Let's begin with a methionine. It sits in a helix near the start of our target, a DUF2624 family protein from Bacillaceae, and offers a binder a flexible, oily side chain to lean against.

Here is the target: MNAIMQQLINQKVNSLTPQDLLDLASQHQIQLNQQQAEKVVSIIKSEKIDVANQDQIHHVLNRLQNEIDEHVSNVINQLLQQFSHYLS

And here is our starting minibinder, 89 residues long: QQQQQEEEEERRFERRFLKIISDVLEYVKNGKVSGKKALIIAIVTLIFMYLLDFLESLAEEEPPEELEEAFRKLIKLFIKLLKEIIQQQ

The predicted pose of the binder on its target:
Amino acid sequence: MNAIMQQLINQKVNSLTPQDLLDLASQHQIQLNQQQAEKVVSIIKSEKIDVANQDQIHHVLNRLQNEIDEHVSNVINQLLQQFSHYLS
Amino acid sequence: QQQQQEEEEERRFERRFLKIISDVLEYVKNGKVSGKKALIIAIVTLIFMYLLDFLESLAEEEPPEELEEAFRKLIKLFIKLLKEIIQQQ
């Protein structure tokens, strides 16, 4: 992957907003609340993600797992229902 | 009709991504993933959908080979992250 493409991808992920994430979750019928979306974006923006930096990506993943409050029981079932239409 | 080839290539990447999602969701349904892990998988999936949609928007501006490589690398990263989420106890 060339440096220009990598830079564009990095800029895109680092520009993600809580509203972008909430809109995406709503489109796929995933329950995601405002606090969760804000925390995700806060982690992303504080890290300034480089998608080629594997150590950073693992650190970000650990932060997501440790810092996001869990109050969603049916998220995976909603994803499966949404994507089953594309698989048939 | 000529646009069918371009649409089929875009759907090929999308189907590959969706196939991966389906496999992960079947693994979760077998009771091996907690509710927290399910949330994190969903969040990571949404972020990668956001990035893959962005790459598709670049199809007219970037060389097809660079775009295909970018898709492949993002999908590979996505799979790696999903495996790590599932394997953590």

Every structure and binding outcome here is computed, not measured.

That methionine is target M5. The binder's second helix lies along hydrophobic target residues such as I9, L24 and V40, while its third reaches from target M1 to L61. I'll always label target residues; the rest, and all mutations, belong to the binder. Each trial starts from the best design so far, the parent sequence.

Our first trial introduces L55P, L58R, L77E and I85M, and the design becomes a far weaker predicted binder. In the parent sequence, L55 rests on target I9 and I85 on target L61, while L58 and L77 only graze the surface. The variant cannot be placed reliably; a helical proline and charges in place of leucines may disturb the fold.

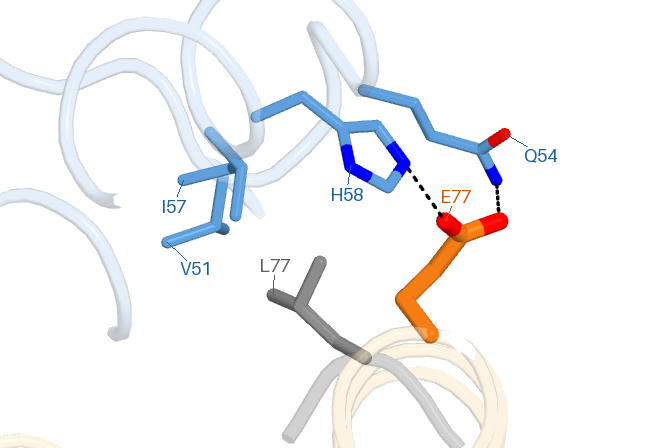
L77E, with the old side chain gray, the new one orange, and target V51, Q54, I57 and H58 blue. Throughout, dashed lines are the polar contacts of just the one model drawn; the text counts only contacts that most of the models share.

The binder bearing L25R and L81P is predicted to stick far worse than the parent sequence. R25 finds target L80, and position 81 moves from target I57 to H58 and L61. But K80 and Q88 lose their hydrogen bonds to target Q54 and Q65, suggesting that proline distorts the third helix.

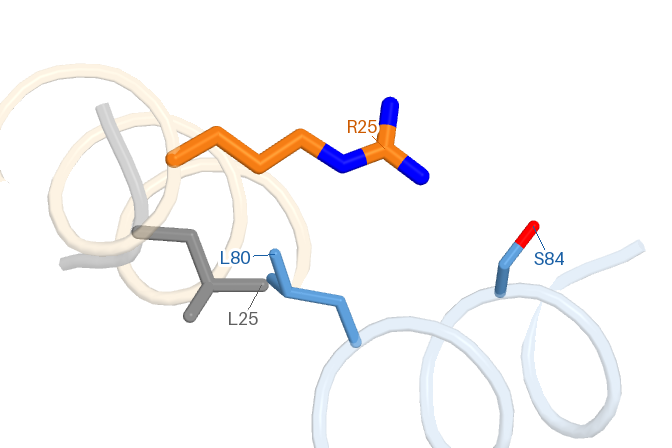
L25R near target L80 and S84, with the old binder overlaid on the new pose.

After L25V and E66I, modelled binding moves neither up nor down, so the parent sequence stays. Position 25 still has no steady partner. Position 66 trades hydrogen bonds with target N2 for packing against target M5, apparently an even exchange.

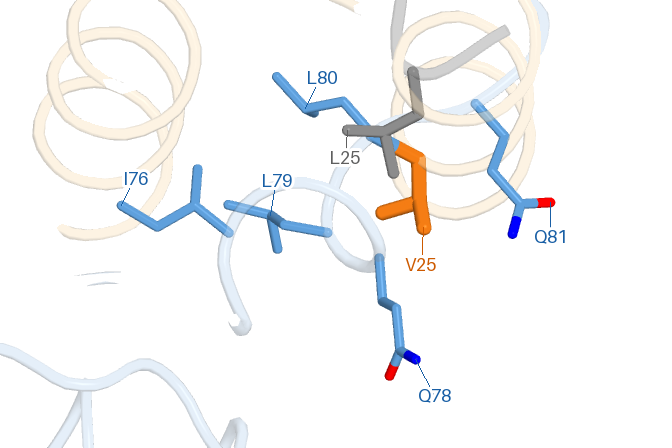
L25V with target I76, L79 and L80.

The variant with Y50A, L51I, E66Y and K80E, modelled in complex, is seemingly a stronger binder. Shrinking Y50 gives up a hydrogen bond to the backbone of target K12 and leaves contact only with target L16. I51 keeps target I9 and V13, Y66 lies against target N2 and M5, and position 80 loses its hydrogen bond to target Q54. Perhaps covering the methionine with a ring outweighs those losses, but no mutation is tested alone. All four carry forward.

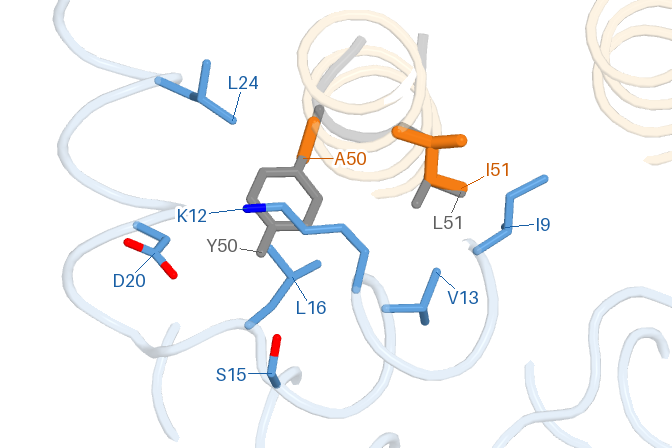
Y50A and L51I among target I9, K12, V13 and L16.

Next, K36Y and I43S are expected to weaken the complex greatly. K36 had hydrogen-bonded to the backbone of target Q65 and I68, and I43 had nestled among target L32, V40 and I68. No trustworthy pose emerges. Tyrosine probably cannot reproduce lysine's bonds, and serine is small and polar for such a greasy patch.

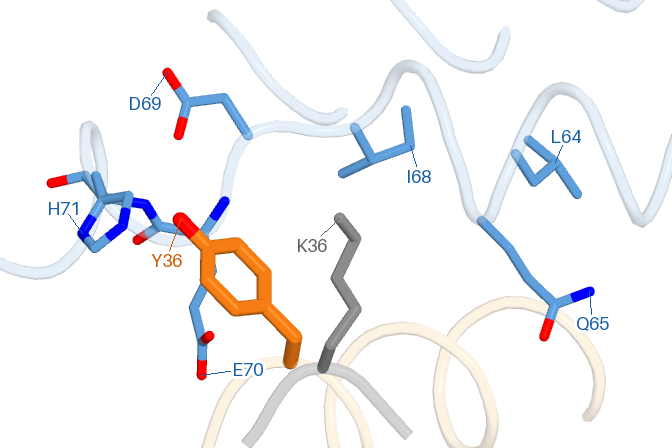
K36Y, overlaid on the earlier pose, near target Q65, I68 and E70.

Once L39W, E62V, E69Y and E80Q are introduced, predicted binding becomes much weaker. Position 39 leaves target E70 for L32 and I68, while K36 and I43 lose their hold on target I68, as though crowded out. V62 largely releases target M5, Y69 lacks the old hydrogen bond to target M1, and Q80 stays peripheral.

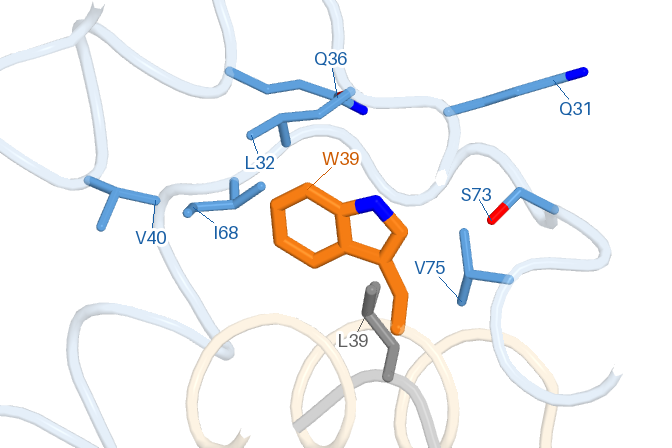
L39W beside target L32, Q36 and I68.

The binder bearing L46T, L58R, E69D and L74A is computed to stick far worse, and has no dependable pose. L46 had covered target L24, A25 and I30, and E69 had bonded to the backbone of target M1; the other leucines made only glancing contact. Removing leucines could cost both interface packing and the binder's own stability.

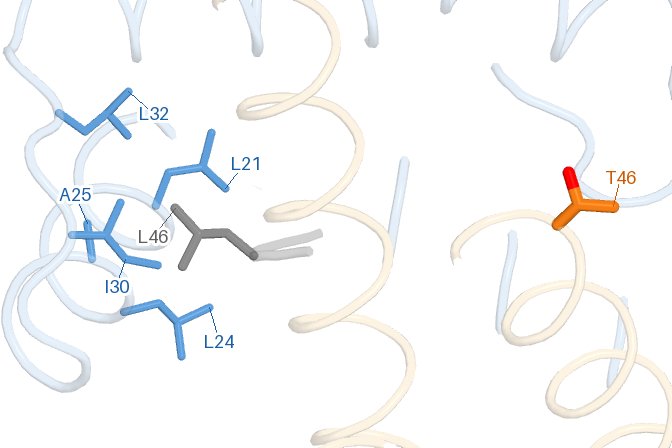
L46T, overlaid on the earlier pose, near target L24, A25 and I30.

After G35N, L39F, E80M and Q88S, modelled binding moves sharply downward. N35 remains marginal, M80 meets target Q54, and S88 preserves the hydrogen bond to target Q65. F39 behaves like the earlier tryptophan: it reaches target I68, and K36 and I43 lose the same contacts. That repetition suggests an aromatic ring is too bulky here.

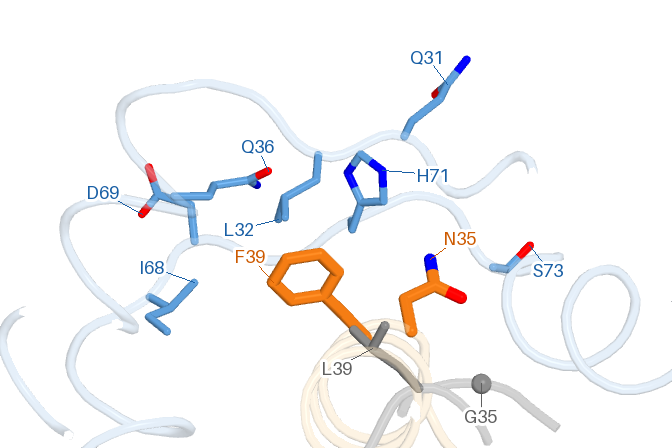
L39F and G35N with target L32, Q36, I68, H71 and S73.

The variant with I47Q, A50L, E62V and Y66T looks far weaker in the model, which cannot settle its position. I47 had skirted hydrophobic target L16, L21, V40 and I44, A50 had touched target L16, and both E62 and Y66 had met target M5. Burying a polar glutamine may hurt, as may uncovering the methionine.

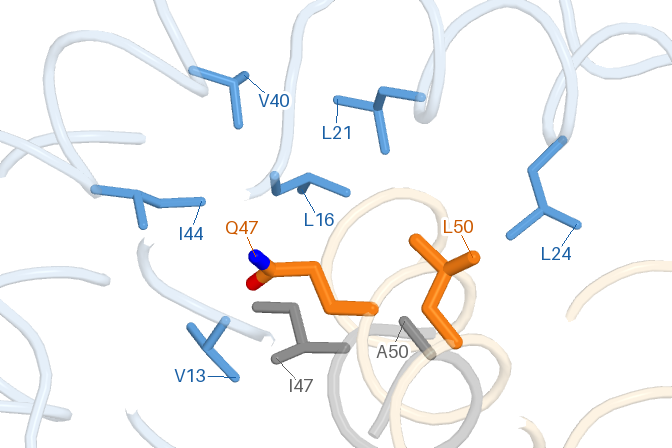
A50L and I47Q among target L16, L21, V40 and I44.

Now take K36Y with I43V, which is expected to weaken the complex severely. The binder shifts: Y36 touches target I68 without the lysine's backbone bonds, V43 retains only target V40, and E69 loses its bond to target M1. Both trials with Y36 also shorten residue 43, so we cannot divide the blame.

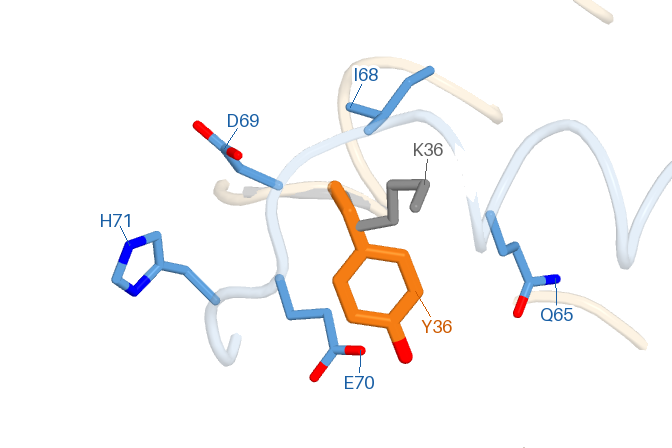
K36Y near target Q65, I68 and E70, with the old binder overlaid on the new pose.

Once M49K and E62Y are introduced, the design becomes a tighter predicted binder. M49 had leaned on target H28, which K49 only brushes. Where E62 touched just target M5, Y62 spreads from its loop across target I4, M5 and L8. A broad ring on that oily surface is the likelier explanation, though the lysine may contribute. Both mutations join the parent sequence.

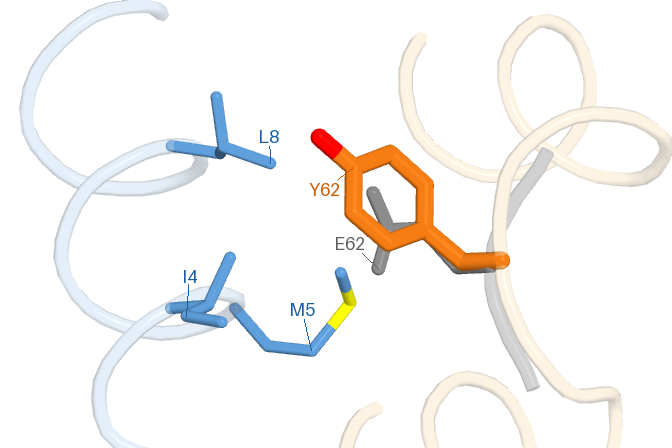
E62Y against target I4, M5 and L8.

The binder bearing K36R, L46D, A70M and E80D is predicted to stick far worse than this parent sequence, with no credible pose. A70 and E80 had hardly engaged the target, so I suspect the others. Aspartate puts a charge where L46 met target L24 and A25, and arginine may not fit K36's backbone bonds.

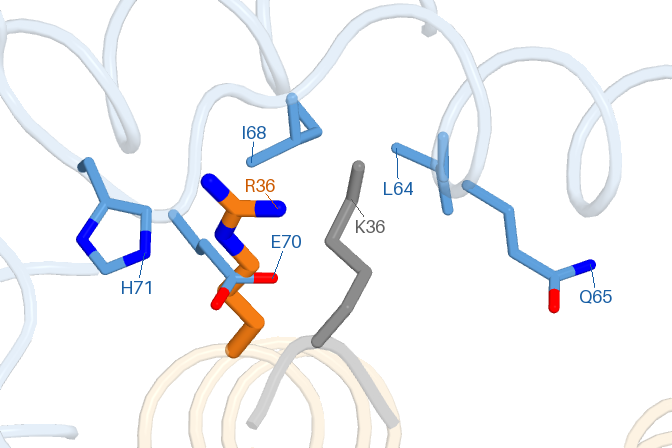
K36R, overlaid on the earlier pose, near target Q65, I68 and E70.

After Y66L and I85W, computed binding moves steeply downward. L66 still touches target N2 and M5, and W85 keeps target L61 while adding Q65. Elsewhere, L46 and L74 gain contacts, but L39 loses target Q36 and E70, and I43 loses target I68. The local contacts don't explain the drop; tryptophan may nudge the neighbouring helix.

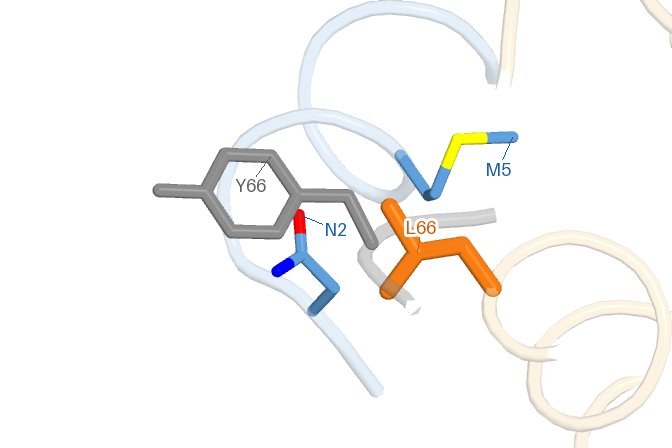
Y66L beside target N2 and M5.

The K73D and E84K variant, modelled with the target, seems about as good as the parent sequence, which we keep. D73 adds a hydrogen bond to the backbone of target M1, while position 84 loses its bond to target H58 and its packing against target L61. Gain and loss may cancel, or both may be small.

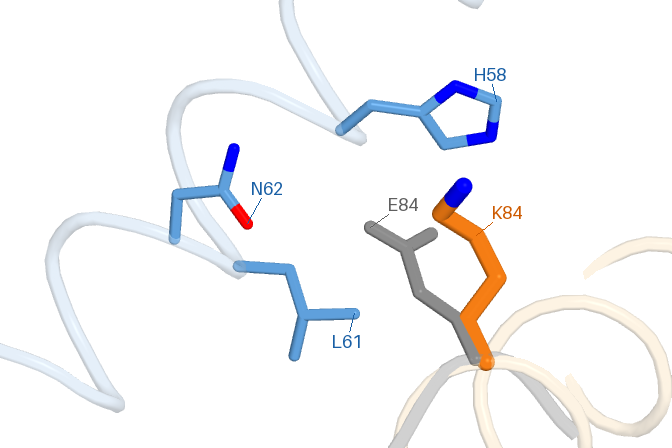
E84K with target H58, L61 and N62.

V28A and F78L, in turn, are expected to weaken the complex. V28 had only skimmed target I30, and position 78 has no steady target partner before or after. Yet L25, L39 and I43 lose contacts as L46 and L74 gain them. Smaller side chains may be altering how the binder's helices fit together.

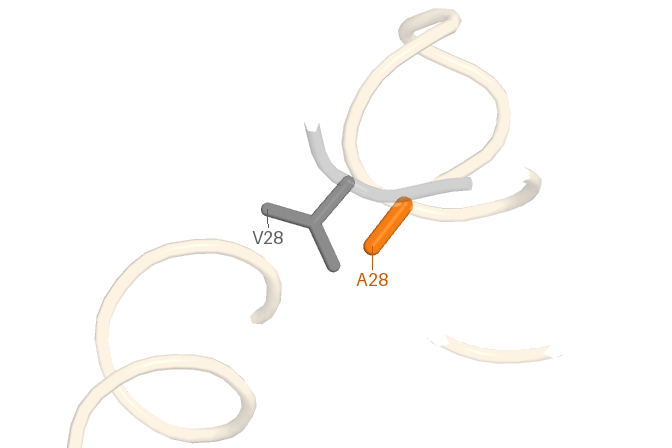
V28A, with the old binder overlaid on the new pose and no target residue close enough to draw.

Once K29A, K49R, L58P and E84K are introduced, predicted binding becomes weaker. Position 29 loosens from target Q29, R49 stays peripheral, and position 58 loses its light touch on target L8. K84 changes contacts as it did earlier without a net penalty, so suspicion falls more on the helical proline or the trimmed K29.

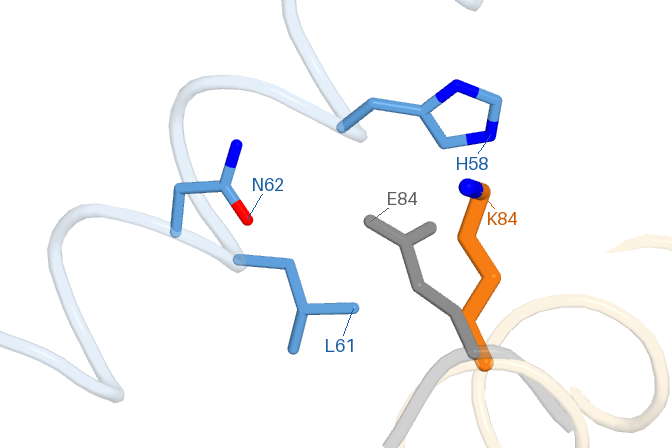
E84K beside target H58, L61 and N62.

The binder bearing L18R and K73D is predicted to stick about as well as the parent sequence, and is not kept. Position 18 has no steady target contact either way. D73 again bonds to the backbone of target M1, while E69 switches from that backbone to target N2's, apparently a reshuffle of little consequence.

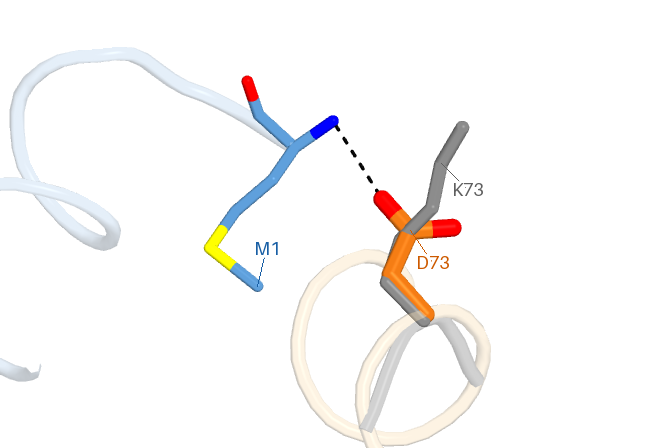
K73D beside target M1.

So the best design carries M49K, Y50A, L51I, E62Y, E66Y and K80E. It is predicted to bind far better than the start, with a confidently modelled interface.

Here is its sequence: QQQQQEEEEERRFERRFLKIISDVLEYVKNGKVSGKKALIIAIVTLIFKAILDFLESLAEEYPPEYLEEAFRKLIKLFIELLKEIIQQQ

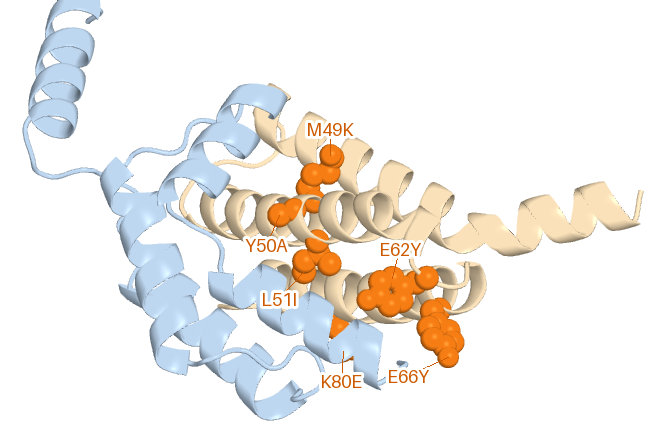
The final complex, with the target pale blue, the binder pale orange, and mutated side chains as orange spheres.

What, then, does this target want? The predictions favor a hydrophobic stripe along the binder's second helix: L39, I40 and I43 around target I68, L46 on target L24 and A25, I47 and a small A50 on target L16, and I51, F54 and L55 around target L8 and I9. At one end they favor K36, hydrogen-bonded to the target's backbone; at the other, tyrosines at 62 and 66 around target M5. On the third helix, L81 and I85 cover target L61, while the charges at 73 and 84 look negotiable.

Because the mutations came in groups, the warnings are inferences. The predictions favor keeping prolines out of the helices, large rings away from 39 and 85, and polar side chains out of 43, 46 and 47, while leaving the binder's own hydrophobic packing intact.